The binder covered a surface of a RelE/ParE family toxin, part of a type II toxin-antitoxin system from an Erysipelotrichia bacterium. The site spanned a loop, neighbouring strands and the edge of a helix, mixing hydrophobic side chains with polar and positively charged ones.

Target sequence: MNFRVYFSKYAYQQLNQLEEANRVLLLGWLKKNLEGTNAPRLLGHPLKNILFGHYKFVVGRFRLLILIEDKKLVVLKINETK

Starting antibody Fv: VH: EVKLEESGGGLVQPGGSMKLSCAASGFIFSNYSMDWVRQSPEKGLEWVAEIESKAYGYATNYAESVKGRFTISRDDSRSVVYLQMNNLKPEDTGIYYCTGNNLAYWGQGTTLTVSS VL: DIVLTQSPASLAVSLGQRATISCRASESLATPDYDGLNWFQQKAGQPPKFLIYAAVILYSGVPARFSGSGSGTDFSLIIHPVEEDDTAVYFCQQSHKYPWTFGGGTKLEIK

Folding the sequences together gives this model.
Amino acid sequence: MNFRVYFSKYAYQQLNQLEEANRVLLLGWLKKNLEGTNAPRLLGHPLKNILFGHYKFVVGRFRLLILIEDKKLVVLKINETK
Amino acid sequence: EVKLEESGGGLVQPGGSMKLSCAASGFIFSNYSMDWVRQSPEKGLEWVAEIESKAYGYATNYAESVKGRFTISRDDSRSVVYLQMNNLKPEDTGIYYCTGNNLAYWGQGTTLTVSS
Amino acid sequence: DIVLTQSPASLAVSLGQRATISCRASESLATPDYDGLNWFQQKAGQPPKFLIYAAVILYSGVPARFSGSGSGTDFSLIIHPVEEDDTAVYFCQQSHKYPWTFGGGTKLEIK
Repeated sequence: MNFRVYFSKYAYQQLNQLEEANRVLLLGWLKKNLEGTNAPRLLGHPLKNILFGHYKFVVGRFRLLILIEDKKLVVLKINETK
Repeated sequence: EVKLEESGGGLVQPGGSMKLSCAASGFIFSNYSMDWVRQSPEKGLEWVAEIESKAYGYATNYAESVKGRFTISRDDSRSVVYLQMNNLKPEDTGIYYCTGNNLAYWGQGTTLTVSS
Repeated sequence: DIVLTQSPASLAVSLGQRATISCRASESLATPDYDGLNWFQQKAGQPPKFLIYAAVILYSGVPARFSGSGSGTDFSLIIHPVEEDDTAVYFCQQSHKYPWTFGGGTKLEIK
């Protein structure tokens, strides 16, 4: 079993507040690209400075802050670039 | 368990000097920036100085109120960070905390009193 | 320097209720990926304790009844439900731009 995708309480609330089309887009992308992956860091960019183990992932106009550890990908924050 | 232990505080006259030390354990010291933060009733919490990890060239940053008087340094082989304080003033009085990983880790503090 | 203004200066909250503490920054703390705002708890005679980073991320080992919200210049620390152990002074702190700066603190008392 490889990595599994989880949402923090904060990110889950953000997800539920998105327009349905965007929520479906993000969940579909996460399922296709990250859920069950054995290469969780391949599509992400590591954050420098204070966020060791944290990665940014770009999905269309959305940026996801994800903590990668212990076979988990925890979505911590969903940002929209515009 | 992350542990930071400060030492070297005490009473010093204005114009004097003091060197604080902070011994670190429980994390890979060389990977993290280290900071000094002080606290006094008059000014509250005040960031003093930072030294970056080796990967960032040990770059240093200082609060304006201490520039030219204080020097932060580190010894990665001993997992220790230092604060050399010169030309001390009464307004430097306070509790000095050693901190790491961008203020996520804190020691118990050491008290510096600058008084005649 | 970025000024952080906390409100209220103090509050008393009944056991089990919600406490909300606000922090306003004099300029935006946002990056494309996160906001450079942290929250700390300080109990009498102790060093500050790290609670929340990047405005919204709960630090490891901190109880889930703590949460952070906000972005840009306006941020909140939320404690729900409040427990007696939460009596402390709470500080916001920004790590967006040197020099790092702290808010003036908010004293929380459980009545």

All structures and binding effects described here were predicted by computation, not measured. The prefixes H: and L: mark the binder's heavy and light chains, each numbered sequentially, and unprefixed residues belong to the target. Each mutant was built from and compared with the incumbent, the best design so far.

## Mutant 1

H:Asn102→Val + L:Asp33→Thr + L:Tyr53→Leu left predicted affinity lower. Originally, H:Asn102 lay against Ile50, L:Asp33 formed salt bridges with Lys56 and Arg63, and L:Tyr53 touched Leu51 and hydrogen-bonded to His54. The mutant could not be placed reliably on the target, so the cause remained unclear.

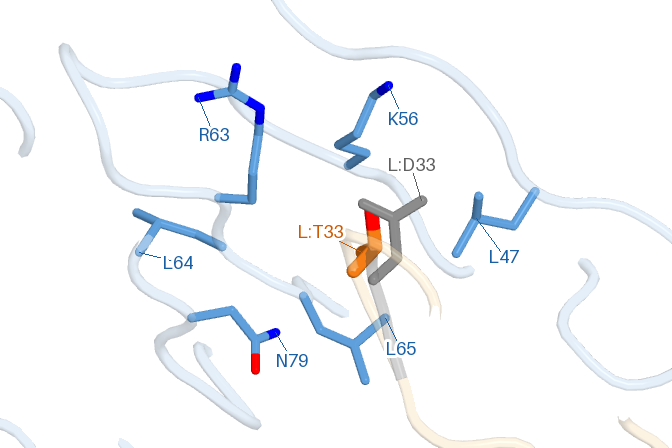
L:Asp33→Thr near Lys56, Arg63 and Asn79, with the old side chain gray, the new one orange and target residues blue. Here and below, any dashes link polar atoms that lie close in one sampled model; the text follows the consensus of the predictions, so the two can differ.

## Mutant 2

For H:Asn102→Val + L:Ile57→Arg, computed binding was lower. L:Ile57, in CDR-L2, had rested against Leu76, a hydrophobic partner that arginine would probably suit poorly. However, the modelled complex was uncertain, and the valine, shared with the previous mutant, could also have been responsible.

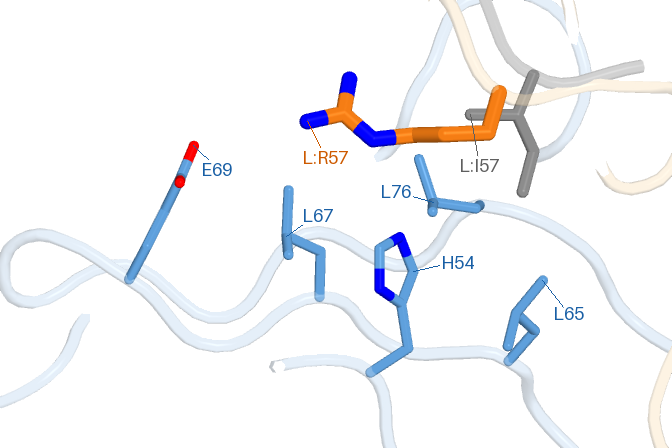
L:Ile57→Arg near His54, Leu65 and Leu76.

## Mutant 3

Bearing H:Tyr56→Leu + H:Asn102→Asp, the binder was predicted to bind with about unchanged strength, and the incumbent stayed. In CDR-H2, leucine only grazed Lys48, much as tyrosine had. In CDR-H3, aspartate, similar in shape to asparagine, kept the Ile50 contact and also reached Asn49.

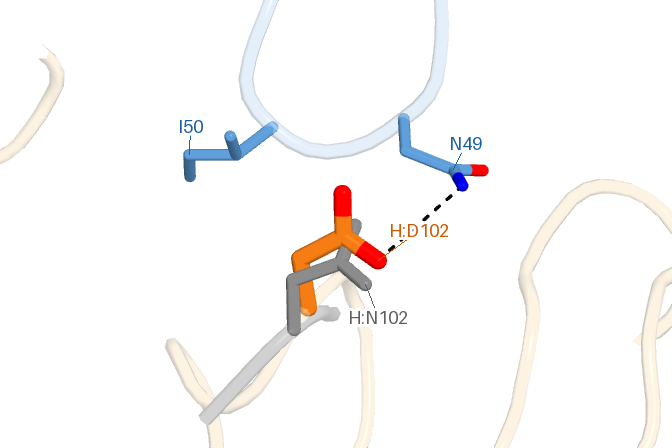
H:Asn102→Asp beside Asn49 and Ile50.

## Mutant 4

For H:Tyr56→Asp + L:Pro32→Leu + L:Ser95→Asn, binding was expected to be stronger than the incumbent's, and all three were carried forward. H:Asp56 turned a glancing contact with Lys48 into a salt bridge, a plausible but unisolated source of the gain. L:Leu32 lay against Arg63 as proline had, while neither residue at L:95, in CDR-L3, touched the target consistently.

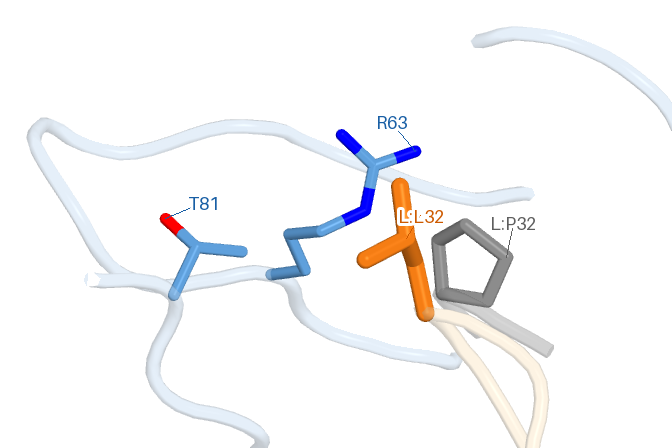
L:Pro32→Leu beside Arg63 and Thr81.

## Mutant 5

Judged against the incumbent, H:Ser33→Thr + H:Asn101→Val + L:Leu32→Phe conferred greatly diminished predicted binding. H:Ser33 had skimmed Asn49, and L:Leu32 had touched Arg63. H:Asn101 had hydrogen-bonded to the Ile50 backbone, which a valine side chain cannot do. That loss may have mattered, but there was no dependable structure to confirm it.

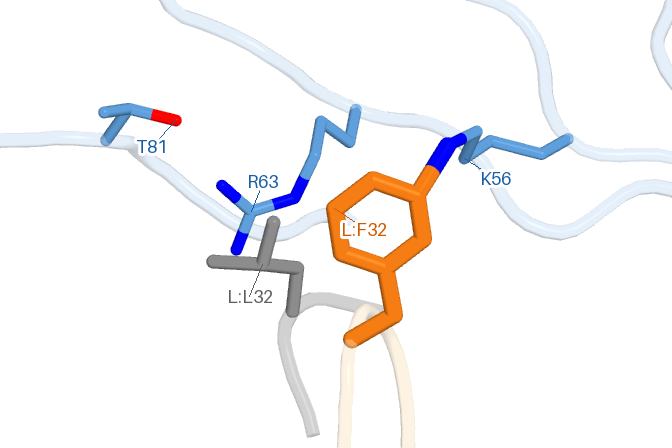
L:Leu32→Phe near Lys56, Arg63 and Thr81.

## Mutant 6

The H:Asn31→Ser + L:Leu32→Tyr + L:Asp33→Tyr mutant bound better in the model and became the incumbent. In CDR-L1, L:Tyr33 gave up aspartate's salt bridge to Arg63 and packed against both Lys56 and Arg63, whose long side chains can lie along an aromatic ring. L:Tyr32 exchanged Arg63 packing for a backbone hydrogen bond to Asn79. H:Ser31 met Phe52, whereas asparagine had only brushed Asn49, and H:Asn101 gained contact with Asn49.

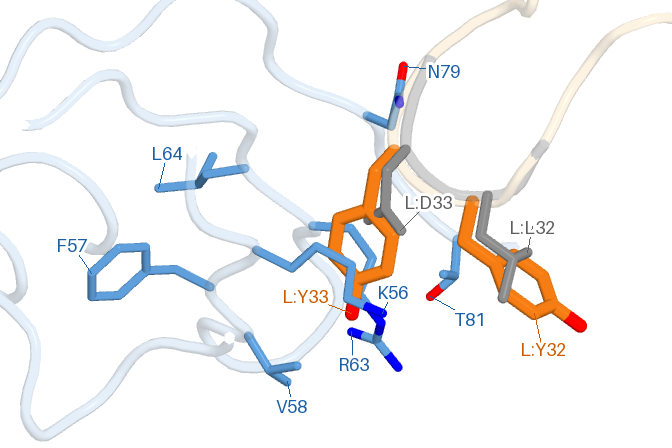
L:Asp33→Tyr + L:Leu32→Tyr near Lys56, Arg63 and Asn79.

## Mutant 7

The reversion L:Tyr32→Leu left predicted affinity higher and was kept. Leucine preserved the backbone hydrogen bond to Asn79, while neighbouring L:Tyr33 lost its own. These contacts did not explain the gain, but the result suggested that the previous mutant had improved despite its tyrosine at L:32.

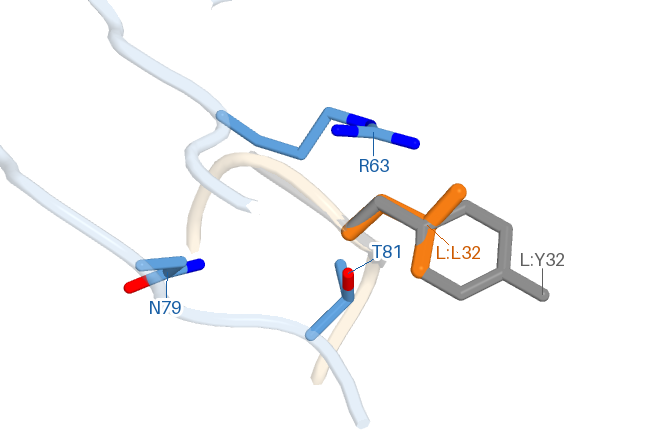
L:Tyr32→Leu near Arg63, Asn79 and Thr81.

## Mutant 8

For H:Ser33→Ala + H:Asp56→Tyr, modelled binding was lower. Alanine, in CDR-H1, kept the backbone hydrogen bond to Asn49 but lacked the hydroxyl for serine's side-chain bond. Tyrosine still touched Lys48 but could not pair with its charge. Either loss may have hurt, and a new salt bridge from H:Glu52 to Lys48 evidently did not compensate.

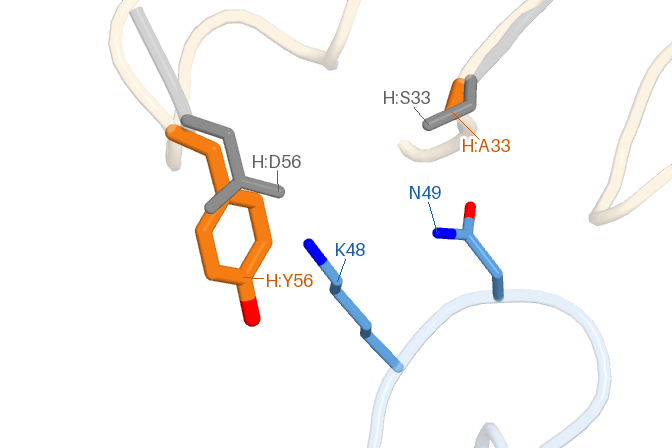
H:Ser33→Ala + H:Asp56→Tyr beside Lys48 and Asn49.

## Mutant 9

Bearing L:Tyr33→Asp, the binder was predicted to bind far less strongly. Aspartate recovered the Arg63 salt bridge and the backbone bond to Asn79, and L:Leu32 regained Arg63, although H:Asn101 lost contact with Asn49. This lone substitution suggested that tyrosine's packing against Lys56 and Arg63 was worth more than a complementary charge.

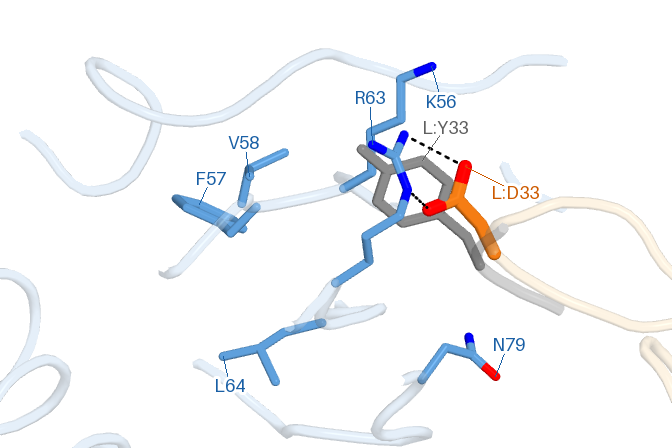
L:Tyr33→Asp near Lys56, Arg63 and Asn79.

## Mutant 10

For H:Tyr32→Ile + L:Tyr34→Trp + L:Ile57→Leu, expected binding was on par with the incumbent's, and none was retained. Tryptophan extended beyond tyrosine's Leu51 contact to Leu47 and Lys56, leucine maintained the packing with Leu76, and H:Ile32 largely withdrew from Asn49. The changes may have been individually neutral or may have cancelled.

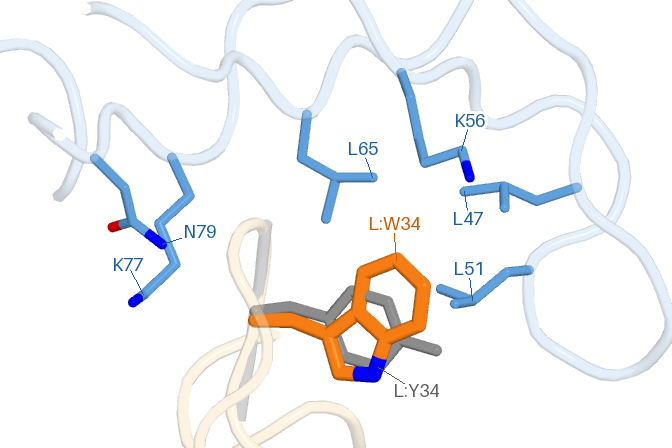
L:Tyr34→Trp near Leu47, Leu51 and Lys56.

## Mutant 11

Judged against the incumbent, H:Asp56→Glu + H:Asn102→Ser + L:Ile57→Val sharply diminished computed binding. Glutamate kept the Lys48 salt bridge, and valine still touched Leu76. Serine retained Ile50 packing but lost the Asn49 contact and the hydrogen bond to the Ile50 backbone that H:Asn102 made in the incumbent. It may have been too short, although the longer acid or smaller hydrophobe could also have contributed.

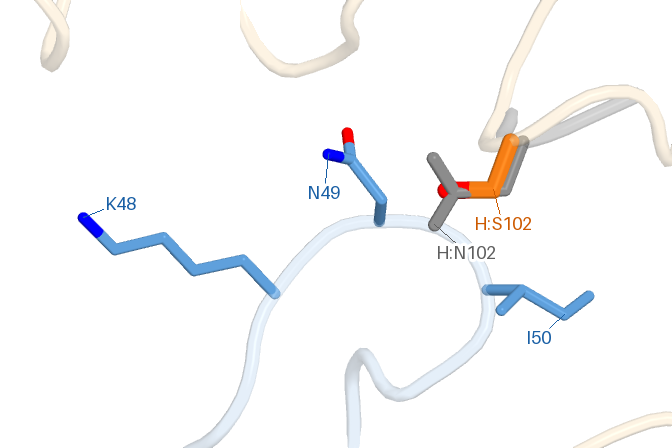
H:Asn102→Ser beside Lys48, Asn49 and Ile50.

## Mutant 12

The H:Asp56→Glu + H:Asn101→Lys + L:Leu32→Ile mutant bound far worse in the model. Lysine stayed against Asn49 and Ile50 but lost asparagine's hydrogen bond to the Ile50 backbone. Isoleucine kept the Asn79 bond and added Arg63 packing. The missing bond was a plausible cause, yet glutamate, despite its intact salt bridge, had now appeared in two large declines.

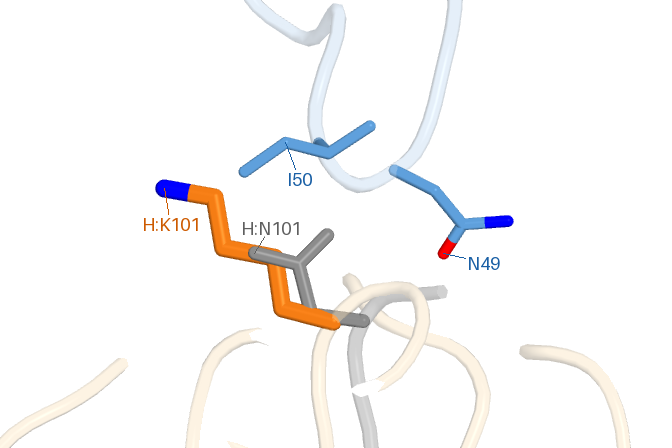
H:Asn101→Lys beside Asn49 and Ile50.

## Mutant 13

H:Tyr32→Asp + H:Asn101→Ser + H:Asn102→Asp left predicted affinity lower. H:Asp32 scarcely reached Asn49, where tyrosine had packed. H:Ser101 kept the Ile50 backbone bond but lost its packing, whereas H:Asp102 kept its packing but bonded to Asn49 instead of Ile50. Although H:Ala104 gained contact with Ile50, the paired asparagines seemed better able to combine packing with hydrogen bonding.

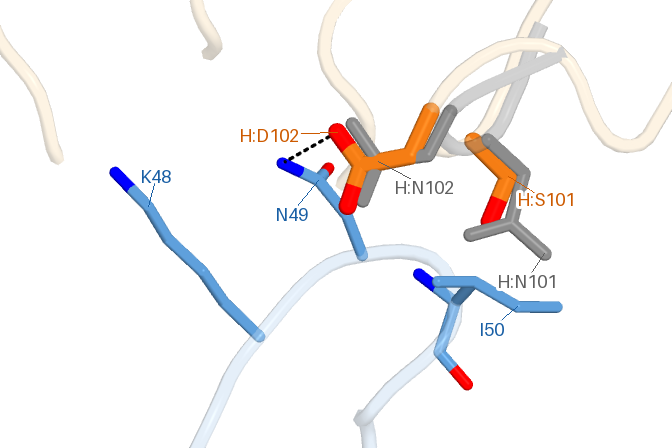
H:Asn102→Asp + H:Asn101→Ser beside Asn49 and Ile50.

## Mutant 14

For L:Ile57→Thr, computed binding was much lower. Both residues touched Leu76, so no lost partner explained the drop. Threonine is branched like isoleucine but smaller and more polar, suggesting that this position needed a substantial hydrophobic surface.

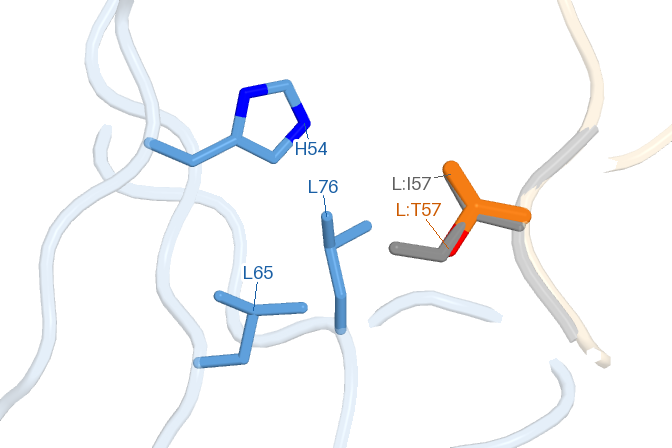
L:Ile57→Thr near His54, Leu65 and Leu76.

## Mutant 15

Bearing L:Tyr33→Phe + L:Tyr53→Lys, the binder was predicted to bind much less strongly. Phenylalanine preserved the Lys56 and Arg63 contacts and added Val58. At framework position L:53, lysine still touched Ile50 and Leu51 and bonded to the Ile50 backbone, but lost tyrosine's packing and hydrogen bond with His54. That loss seemed the likelier cause, though the missing L:Tyr33 hydroxyl could not be excluded.

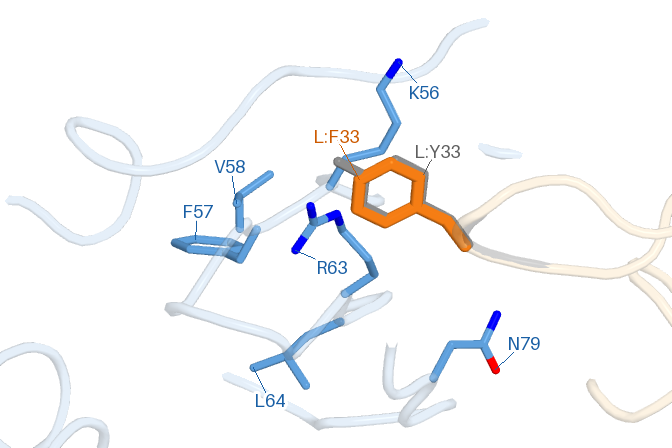
L:Tyr33→Phe near Lys56, Val58 and Arg63.

## Mutant 16

For H:Tyr32→Leu + L:Val56→Ile, binding was expected to be stronger than the incumbent's, and both were kept. Isoleucine, one carbon larger than valine, retained Tyr10 and also reached Lys77. H:Leu32 loosened the Asn49 contact, while L:Tyr33 recovered its backbone bond to Asn79. Fuller packing by CDR-L2 may have helped, but neither substitution was tested alone.

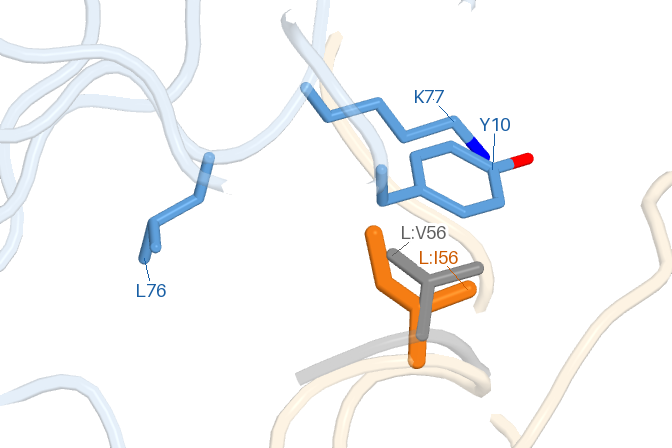
L:Val56→Ile near Tyr10, Leu76 and Lys77.

## The resulting design

Mutant 16 was the best overall, with predicted binding far better than that of the starting Fv. It carried H:Asn31→Ser + H:Tyr32→Leu + H:Tyr56→Asp + L:Pro32→Leu + L:Asp33→Tyr + L:Val56→Ile + L:Ser95→Asn, and its interface was modelled with confidence.

Final sequence: VH: EVKLEESGGGLVQPGGSMKLSCAASGFIFSSLSMDWVRQSPEKGLEWVAEIESKADGYATNYAESVKGRFTISRDDSRSVVYLQMNNLKPEDTGIYYCTGNNLAYWGQGTTLTVSS VL: DIVLTQSPASLAVSLGQRATISCRASESLATLYYDGLNWFQQKAGQPPKFLIYAAIILYSGVPARFSGSGSGTDFSLIIHPVEEDDTAVYFCQQNHKYPWTFGGGTKLEIK

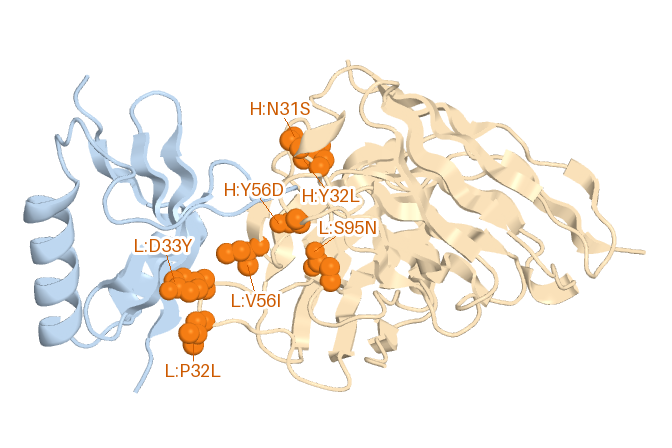
The final complex, with the target pale blue, the binder pale orange and side chains that differ from the start as orange spheres.

At the target loop from Lys48 to Ile50, the predictions favoured compact polar side chains: H:Asp56 for the Lys48 charge, H:Ser33 for Asn49, and H:Asn101 and H:Asn102 for packing and hydrogen bonds to the Ile50 backbone. These preferences were inferred from combined substitutions.

Across the strands and helix, they favoured mainly aromatic and aliphatic side chains. Single substitutions supported tyrosine over aspartate at L:33, against Lys56 and Arg63; isoleucine over threonine at L:57, against Leu76; and leucine over tyrosine at L:32. Less direct evidence supported L:Tyr53 against His54 and L:Ile56 against Tyr10 and Lys77. An aromatic residue at L:34 covered Leu51, and L:Asp35, never varied, paired with Lys77.

The predictions argued against polar residues at L:57, removing the ring at L:53, and sacrificing the CDR-H3 hydrogen bonds. They also cautioned against matching every positive charge with an acid: aspartate appeared to suit Lys48, but Lys56 and Arg63 were better served by tyrosine.